Scientist: The target is the DUF4351 domain-containing protein from Cyanophyceae, and the binder is a 67-residue minibinder. Both sequences come first.
Target: MVVLRESPWYQEILKEGLQQGLQQGLQQGQMQIVMRQLSRRLGEIPLDLRQQIEGLSEAEIDELLEASLTRFESLQDLRTWLTQANR
Starting binder, the first template: SLLAFLRSIFRLARSEELDEETIDELVELVRRYLERSGRYSPESIESVAEDVRDVIEEIRERARRSQ

Co-folded model of the target and the binder:
Amino acid sequence: MVVLRESPWYQEILKEGLQQGLQQGLQQGQMQIVMRQLSRRLGEIPLDLRQQIEGLSEAEIDELLEASLTRFESLQDLRTWLTQANR
Amino acid sequence: SLLAFLRSIFRLARSEELDEETIDELVELVRRYLERSGRYSPESIESVAEDVRDVIEEIRERARRSQ
């Protein structure tokens, strides 16, 4: 299946939308803490998972930070957690 | 919650120019917050404190570039 994410028009739209969401999170700083702590424990976080994290509510992100600090040992733990959050 | 506490710290960092002493105090406040909960390892507390300092510095640098 052709992925629209690689097209020039999709990337421009994505850049504007993600930049707004990421900029709000990065301007607040707490999302950077979440992503840095995940990276320390799990290594580089794949783009698909980073995008899923951007879609979480503040309450879900708070739970994710707590889980990353106390329970996560692998990327599979993160994937499992995100699958449950998306339900 | 930890996320809400961090949000307050970073909002302050965006709203004014902080000197190094104030940054040290904020980082220490984060450390104490984590210690009081009793749920985090010393290694986790140190890594969060380090990341908070780094993010505060990045917020300051972004504010300068925006001016």
């Amino acid at each position: 299946m052709v992925v629209l994410r690689e097209s020039p028009w999709y990337q421009e739209i994505l850049k504007e939308g993600l930049q707004q969401g990421l900029q709000q999170g990065l301007q607040q700083g707490q999302m950077q803490i979440v992503m840095r702590q995940l990276s320390r424990r799990l290594g580089e976080i794949p783009l698909d998972l980073r995008q899923q994290i951007e879609g979480l509510s503040e309450a879900e992100i708070d739970e994710l930070l707590e889980a990353s600090l106390t329970r996560f040992e692998s990327l599979q733990d993160l994937r499992t957690w995100l699958t449950q959050a998306n339900r | 919650s930890l996320l809400a506490f961090l949000r307050s710290i970073f909002r302050l960092a965006r709203s004014e120019e902080l000197d190094e002493e104030t940054i040290d105090e904020l980082v220490e406040l984060v450390r104490r917050y984590l210690e009081r909960s009793g749920r985090y390892s010393p290694e986790s507390i140190e890594s969060v404190a380090e990341d908070v300092r780094d993010v505060i510095e990045e917020i300051r640098e972004r504010a300068r570039r925006s001016q």
What does the site look like?

Colleague: It is a helical surface on the target. Leu22, Leu26, Ile33, Leu65 and Leu69 offer nonpolar patches, Arg36, Arg40 and Arg41 bring positive charge, and Glu58, Asp62 and Glu66 bring negative charge. The binder meets it mainly with helix 1, helix 3 and the loop around its Tyr40. The poses and outcomes here all come from a structure prediction model, not from measurement, and real binding may differ.

Scientist: The first trial joins two changes, F10L in helix 1 and V55Q in helix 3. How does the pair do?

Colleague: It is computed to be strongly unfavorable, so the template stays. Phe10 packs against the target's Gly29, Gln30 and Ile33; Leu10 keeps the first two. Val55 lies on Gly29, Gln32 and Arg36, while Gln55 trades Arg36 for Ile33. The binder's Glu58 also loses its salt bridge with Arg36, which may be part of the cost, but the pair can't be separated.

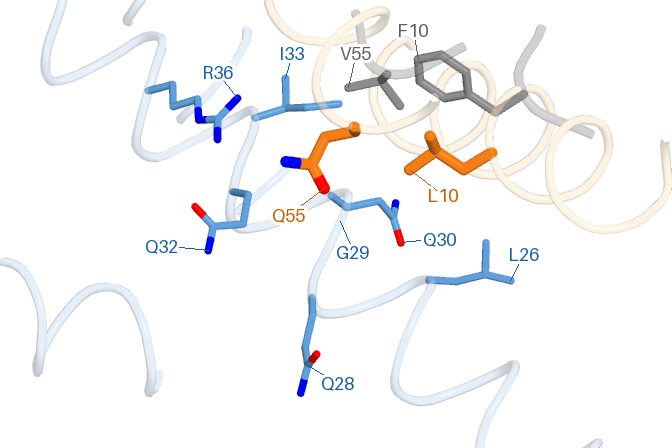
Close-up of F10L/V55Q, with old side chains in gray, new ones in orange and target residues, including Gln30, Ile33 and Arg36, in blue. Each close-up shows one of several predicted models, with close polar atoms joined by dashes; the text goes by what most predictions agree on, which may be fewer bonds.

Scientist: What if Phe10 becomes tyrosine instead, F10Y alone?

Colleague: Strongly unfavorable, by the same computation, and the template is unchanged. The model can't place Tyr10 with confidence, so the old packing on Gly29, Gln30 and Ile33 is no longer assured. Tyrosine is phenylalanine plus a hydroxyl, so the added polar group probably suits this spot poorly.

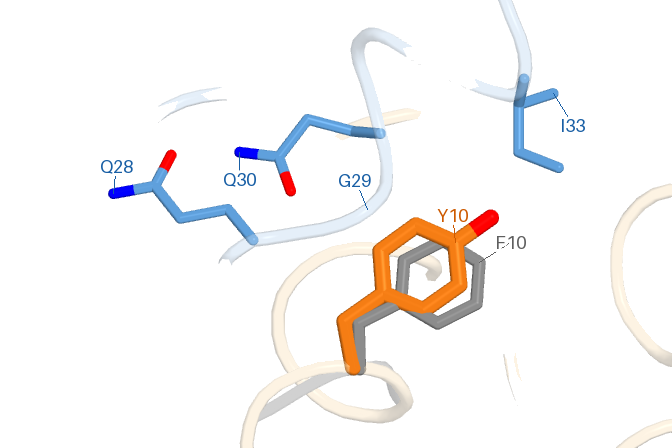
Close-up of F10Y laid onto the earlier design's pose, near target residues Gly29, Gln30 and Ile33.

Scientist: Over to helix 3, then. What does S47N do?

Colleague: This change is computed to be strongly unfavorable, and the template holds. Ser47's side chain hydrogen-bonds to the target's Gln37. Asn47 bonds to Arg40 instead, though the backbone bond to Gln37 and the packing on Arg40 survive. Losing the side chain's link to Gln37 is a likely part of the cost.

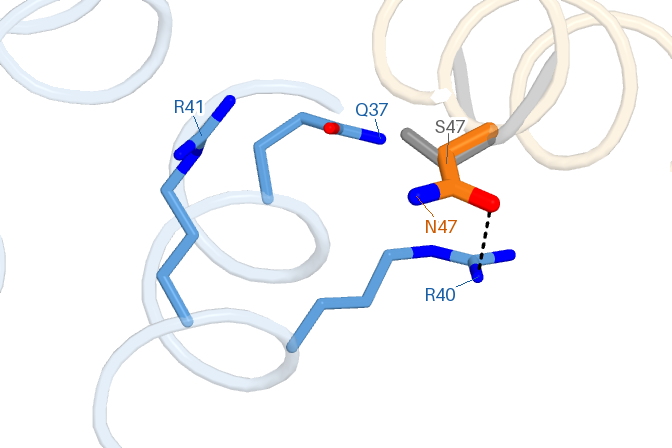
Close-up of S47N with target residues Gln37, Arg40 and Arg41.

Scientist: The next trial has two changes in helix 1, L6E/F10Y. What is the outcome?

Colleague: The pair is computed to be strongly unfavorable; the template remains. Leu6 packs on the target's Ile33, next to Phe10's own contacts, and neither replacement gets a reliable position. A charged glutamate is a poor match for a nonpolar isoleucine, but F10Y is strongly unfavorable alone, so L6E's share is unknown.

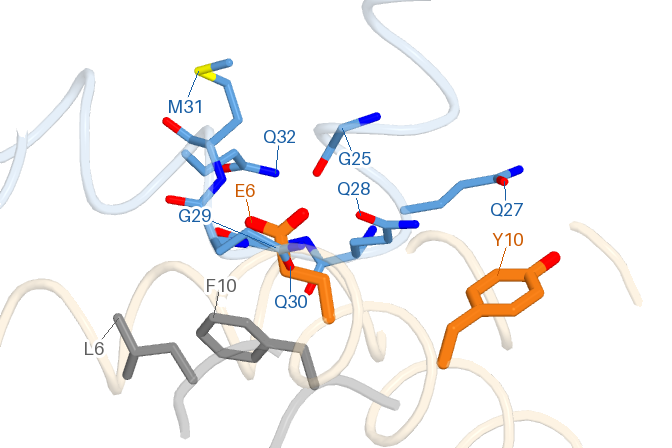
Close-up of L6E/F10Y laid onto the earlier design's pose, with target residues including Gly29 and Gln30.

Scientist: And V48S/E58Q, both in helix 3?

Colleague: Together they are computed to be strongly unfavorable, and the template is kept. Val48 covers the target's Gln37 and Leu69, and the binder's Glu58 forms a salt bridge with Arg36. Neither new side chain is placed confidently. Serine offers less nonpolar surface and glutamine has no charge, so both may contribute.

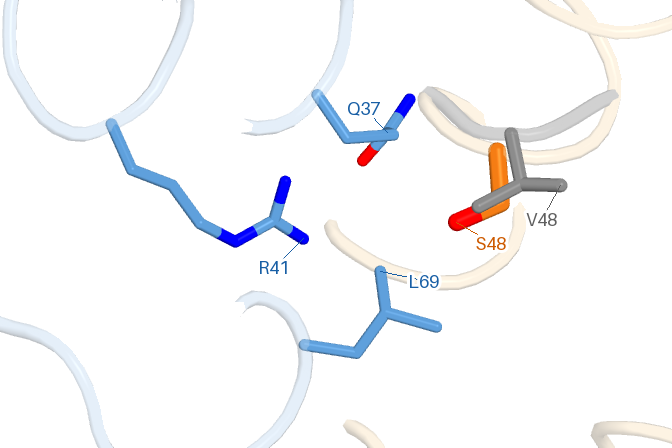
Close-up of V48S laid onto the earlier design's pose, near target residues Gln37, Arg41 and Leu69.

Scientist: R62Q sits further along helix 3. Does it matter?

Colleague: It is computed to be unfavorable, plainly though not drastically, so the template stands. Arg62 only grazes the target's Gln27, and Gln62 has no lasting contact at all. So slight a loss doesn't explain the result.

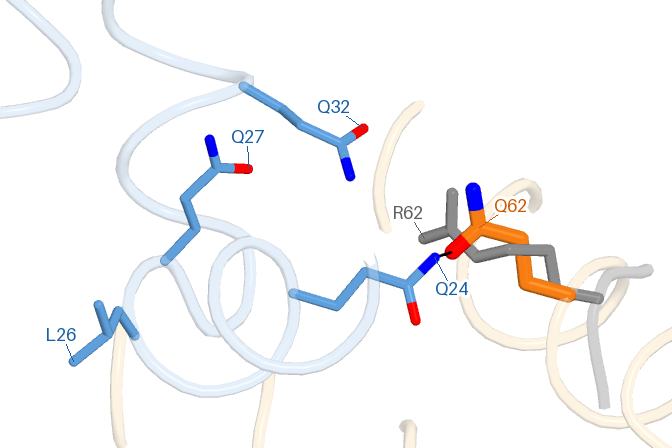
Close-up of R62Q with target residues Gln24, Leu26, Gln27 and Gln32.

Scientist: What about R7I/F10Y in helix 1?

Colleague: Strongly unfavorable again, as computed, with no new template. Arg7 packs on the target's Gln30 and pairs with its Glu58. Isoleucine can't carry that charge, and neither new residue is confidently positioned. Since F10Y fares just as badly alone, R7I can't be judged from this trial.

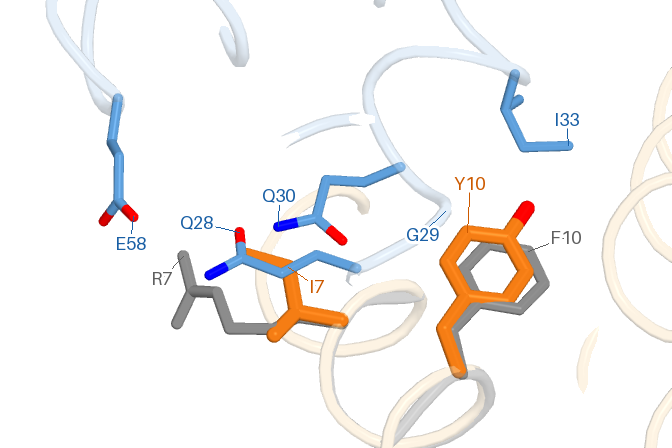
Close-up of R7I/F10Y laid onto the earlier design's pose, with target residues including Gln30, Ile33 and Glu58.

Scientist: Then L2E, at the start of helix 1, with E50G in helix 3?

Colleague: This trial is computed to be strongly unfavorable, leaving the template alone. Leu2 rests on the target's Leu65, and Glu50 forms a salt bridge with Arg40. Neither substitute has a trustworthy pose. The pair puts a charge beside a leucine and removes one facing an arginine, a plausible double cost, though the shares are unknown.

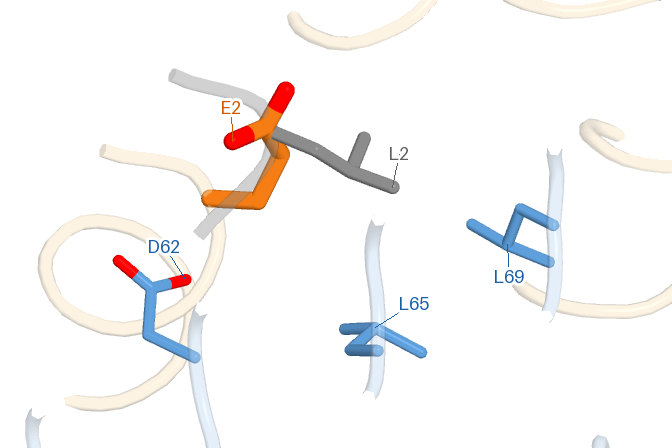
Close-up of L2E with target residues Asp62, Leu65 and Leu69.

Scientist: D54L/E58D changes two acidic residues in helix 3. How does that turn out?

Colleague: It is computed to be unfavorable, clearly but less severely, and the template carries on. Asp54 and Glu58 both form salt bridges with the target's Arg36. Leu54 merely packs on that arginine, and the shorter Asp58 hydrogen-bonds to Gln32. Losing both charge pairs is the likely reason.

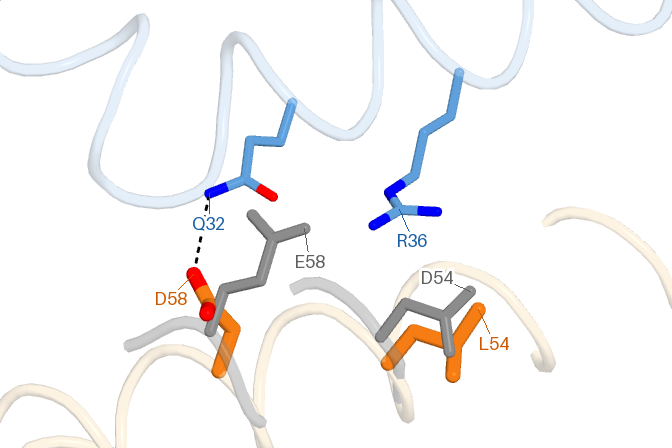
Close-up of D54L/E58D with target residues Gln32 and Arg36.

Scientist: Back to position 55, now with V55H?

Colleague: The computed effect is strongly unfavorable, and the template doesn't move. Val55 packs on the target's Gly29, Gln32 and Arg36, but His55 has no dependable placement. A larger, polar ring probably fits less well here than a small nonpolar side chain.

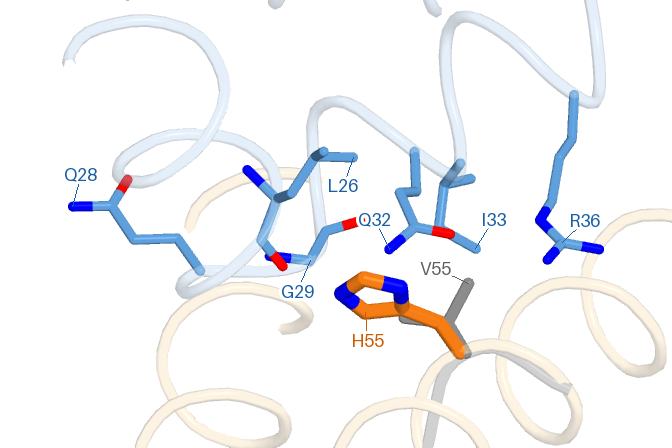
Close-up of V55H laid onto the earlier design's pose, near target residues Gly29, Gln32 and Arg36.

Scientist: R7L/F10S is another helix 1 pair. Any different?

Colleague: No, it is computed to be strongly unfavorable, and the template persists. Both side chains lose their confident positions, putting in doubt Arg7's salt bridge with the target's Glu58 and Phe10's packing. Serine is small and polar, so it can hardly replace Phe10's nonpolar surface; what R7L adds is unclear.

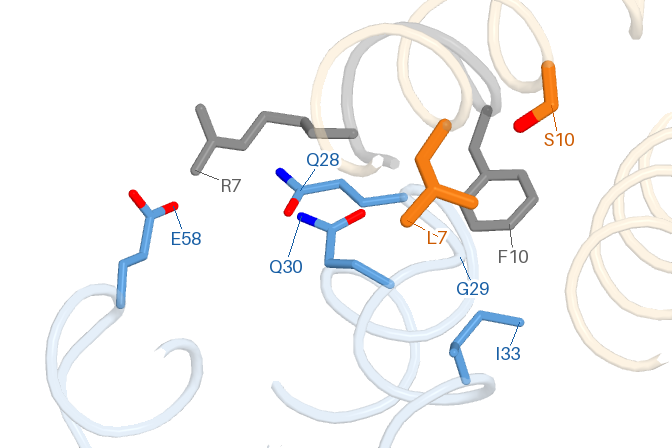
Close-up of R7L/F10S laid onto the earlier design's pose, with target residues including Gln30, Ile33 and Glu58.

Scientist: What happens with R14Y, near the end of helix 1, plus S47A in helix 3?

Colleague: The pair is computed to be unfavorable, so the template is retained. Arg14's side chain hydrogen-bonds to the backbone of the target's Gln27. Tyr14 instead packs on Leu22, Gly25 and Leu26 and bonds to Gly25's backbone. Ala47 keeps its backbone bond to Gln37 but loses the side chain's. That loss may outweigh the new packing, though the trial can't prove it.

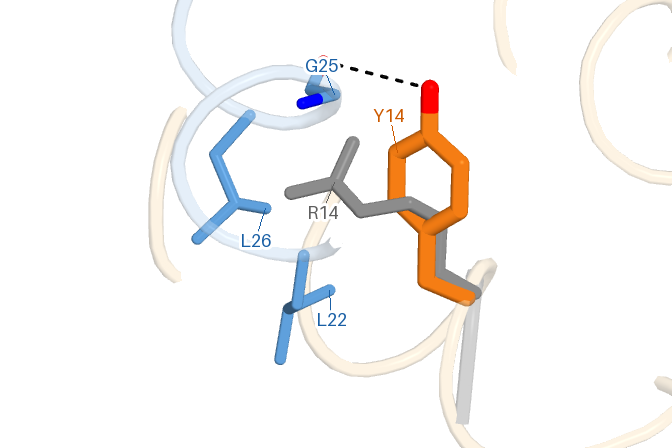
Close-up of R14Y, with the old binder laid onto the new pose, near target residues Leu22, Gly25 and Leu26.

Scientist: And R7G/F10L, again in helix 1?

Colleague: This one is computed to be favorable, and it becomes the new template. Gly7 gives up the salt bridge with the target's Glu58 and hardly meets Gln30. Leu10 still packs on Gly29 and Gln30, though not steadily on Ile33, and Leu3 gains a backbone bond to Gln30. Those contacts don't explain the gain well, and neither change earns it alone.

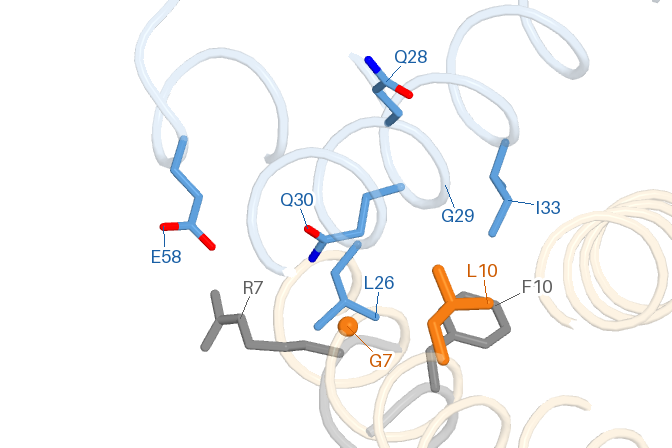
Close-up of R7G/F10L with target residues including Gly29, Gln30, Ile33 and Glu58.

Scientist: On that template, what does D51Y do in helix 3?

Colleague: It is computed to be strongly unfavorable, so the template with Gly7 and Leu10 stays. Asp51 packs on the target's Arg36 and Arg40, hydrogen-bonds to Gln37 and forms a salt bridge with Arg40. Tyr51 can't be placed reliably. It is bulky and uncharged, a likely mismatch for this spot.

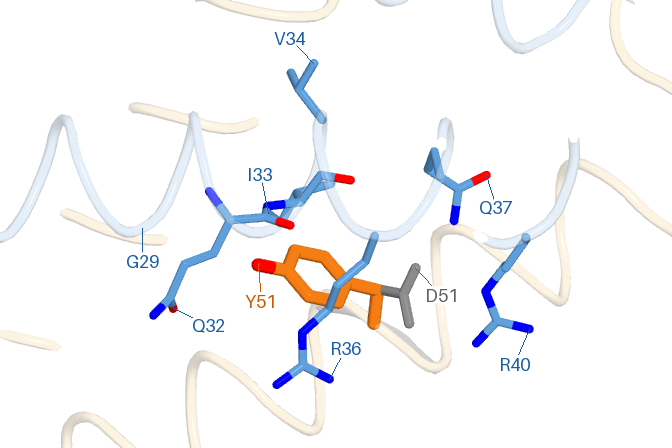
Close-up of D51Y laid onto the earlier design's pose, with target residues including Arg36, Gln37 and Arg40.

Scientist: Next is R14T/S47D, in helices 1 and 3.

Colleague: Computed to be unfavorable, it leaves the template in place. Arg14 has no steady contact in this template, and Thr14 only brushes the target's Leu22. Asp47 gains a salt bridge with Arg40 but loses the side chain's bond to Gln37. The added charge pair evidently doesn't rescue the trial.

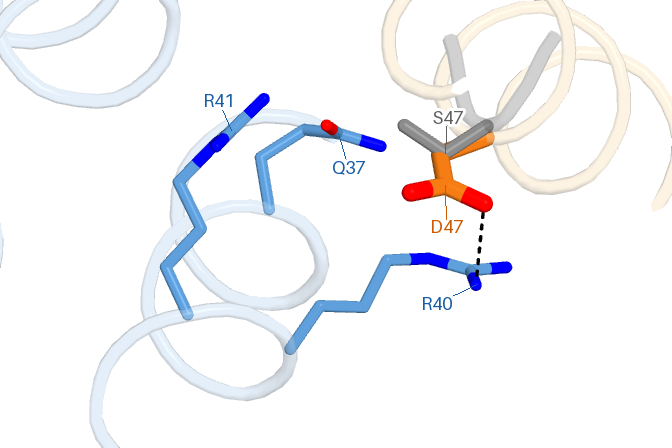
Close-up of S47D with target residues Gln37, Arg40 and Arg41.

Scientist: How about S44A/D51S, both in helix 3?

Colleague: The pair is computed to be favorable and is carried forward as the template. Ser44 hydrogen-bonds to the target's Arg41, whereas Ala44 packs on Leu69. Ser51 loses Asp51's salt bridge but still hydrogen-bonds to Arg40, and also to Gln37's backbone. Ser47 shifts from Gln37 and Arg40 to Arg41. A nonpolar residue against Leu69 is a sensible match, but the credit is shared.

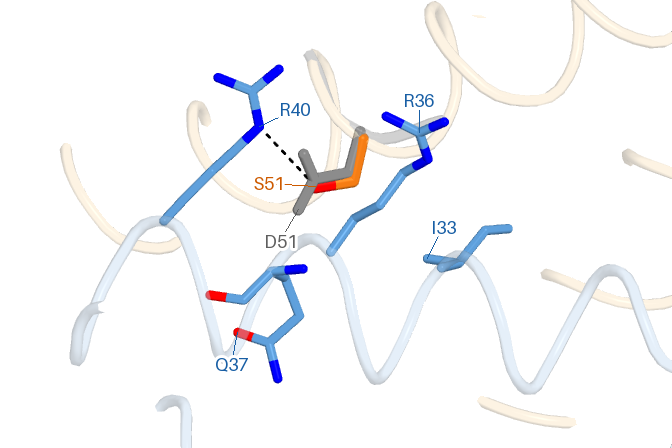
Close-up of D51S, with the old binder laid onto the new pose, near target residues Ile33, Arg36, Gln37 and Arg40.

Scientist: Now R14Y by itself, on this template?

Colleague: Alone, it is computed to be favorable, and it updates the template. Arg14 has no steady contact, while Tyr14 packs on the target's Leu22 and Leu26. Its aromatic ring probably suits those leucines better than a charged side chain does. The earlier trial with R14Y also carried S47A and used another template, so the two don't conflict.

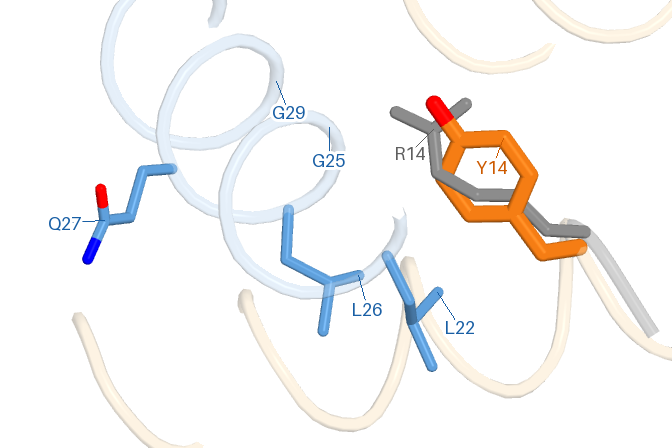
Close-up of R14Y with target residues including Leu22, Gly25 and Leu26.

Scientist: Which design is best overall, and what does this target want from a binder?

Colleague: The best is this latest template, with R7G, F10L, R14Y, S44A and D51S, computed to be strongly favorable against the start.
Final binder: SLLAFLGSILRLAYSEELDEETIDELVELVRRYLERSGRYSPEAIESVAESVRDVIEEIRERARRSQ

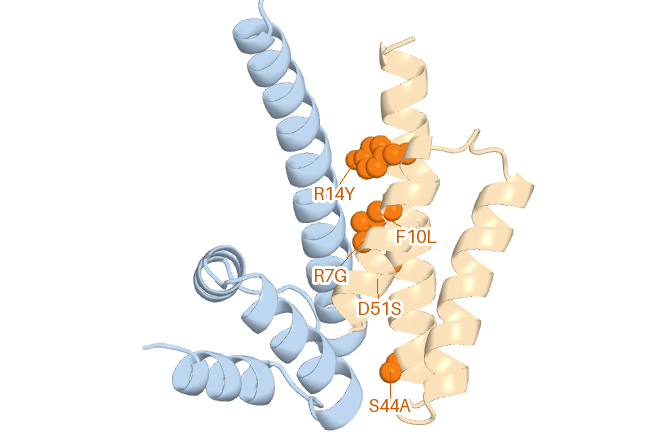
The whole final complex, target in pale blue and binder in pale orange, with side chains that differ from the start as orange spheres.

Scientist: And the lessons by position?

Colleague: The predictions favor a nonpolar stripe on helix 1: Leu2 facing the target's Leu65, Leu6 and Leu10 near Ile33, and Tyr14 on Leu22 and Leu26. At position 10, tyrosine fails alone and serine fails in a pair; leucine succeeds only alongside R7G.

In helix 3, Ala44 and Val48 suit Leu69, and Val55 should stay small and nonpolar, since histidine fails alone and glutamine fails in a pair. Position 51 favors a small polar serine over a bulky tyrosine. Serine is also the safest choice at 47, where asparagine fails alone and alanine and aspartate fail in pairs. Asp54 and Glu58 should keep their negative charge toward Arg36, though they are only tested in pairs.

Leu3, Arg39, Tyr40 and Val52 also make contacts in the final model, but no trial changes them, so keeping them is caution, not a tested lesson. What to avoid is charge against the leucines, lost acids facing the arginines, and the assumption that one more salt bridge must help.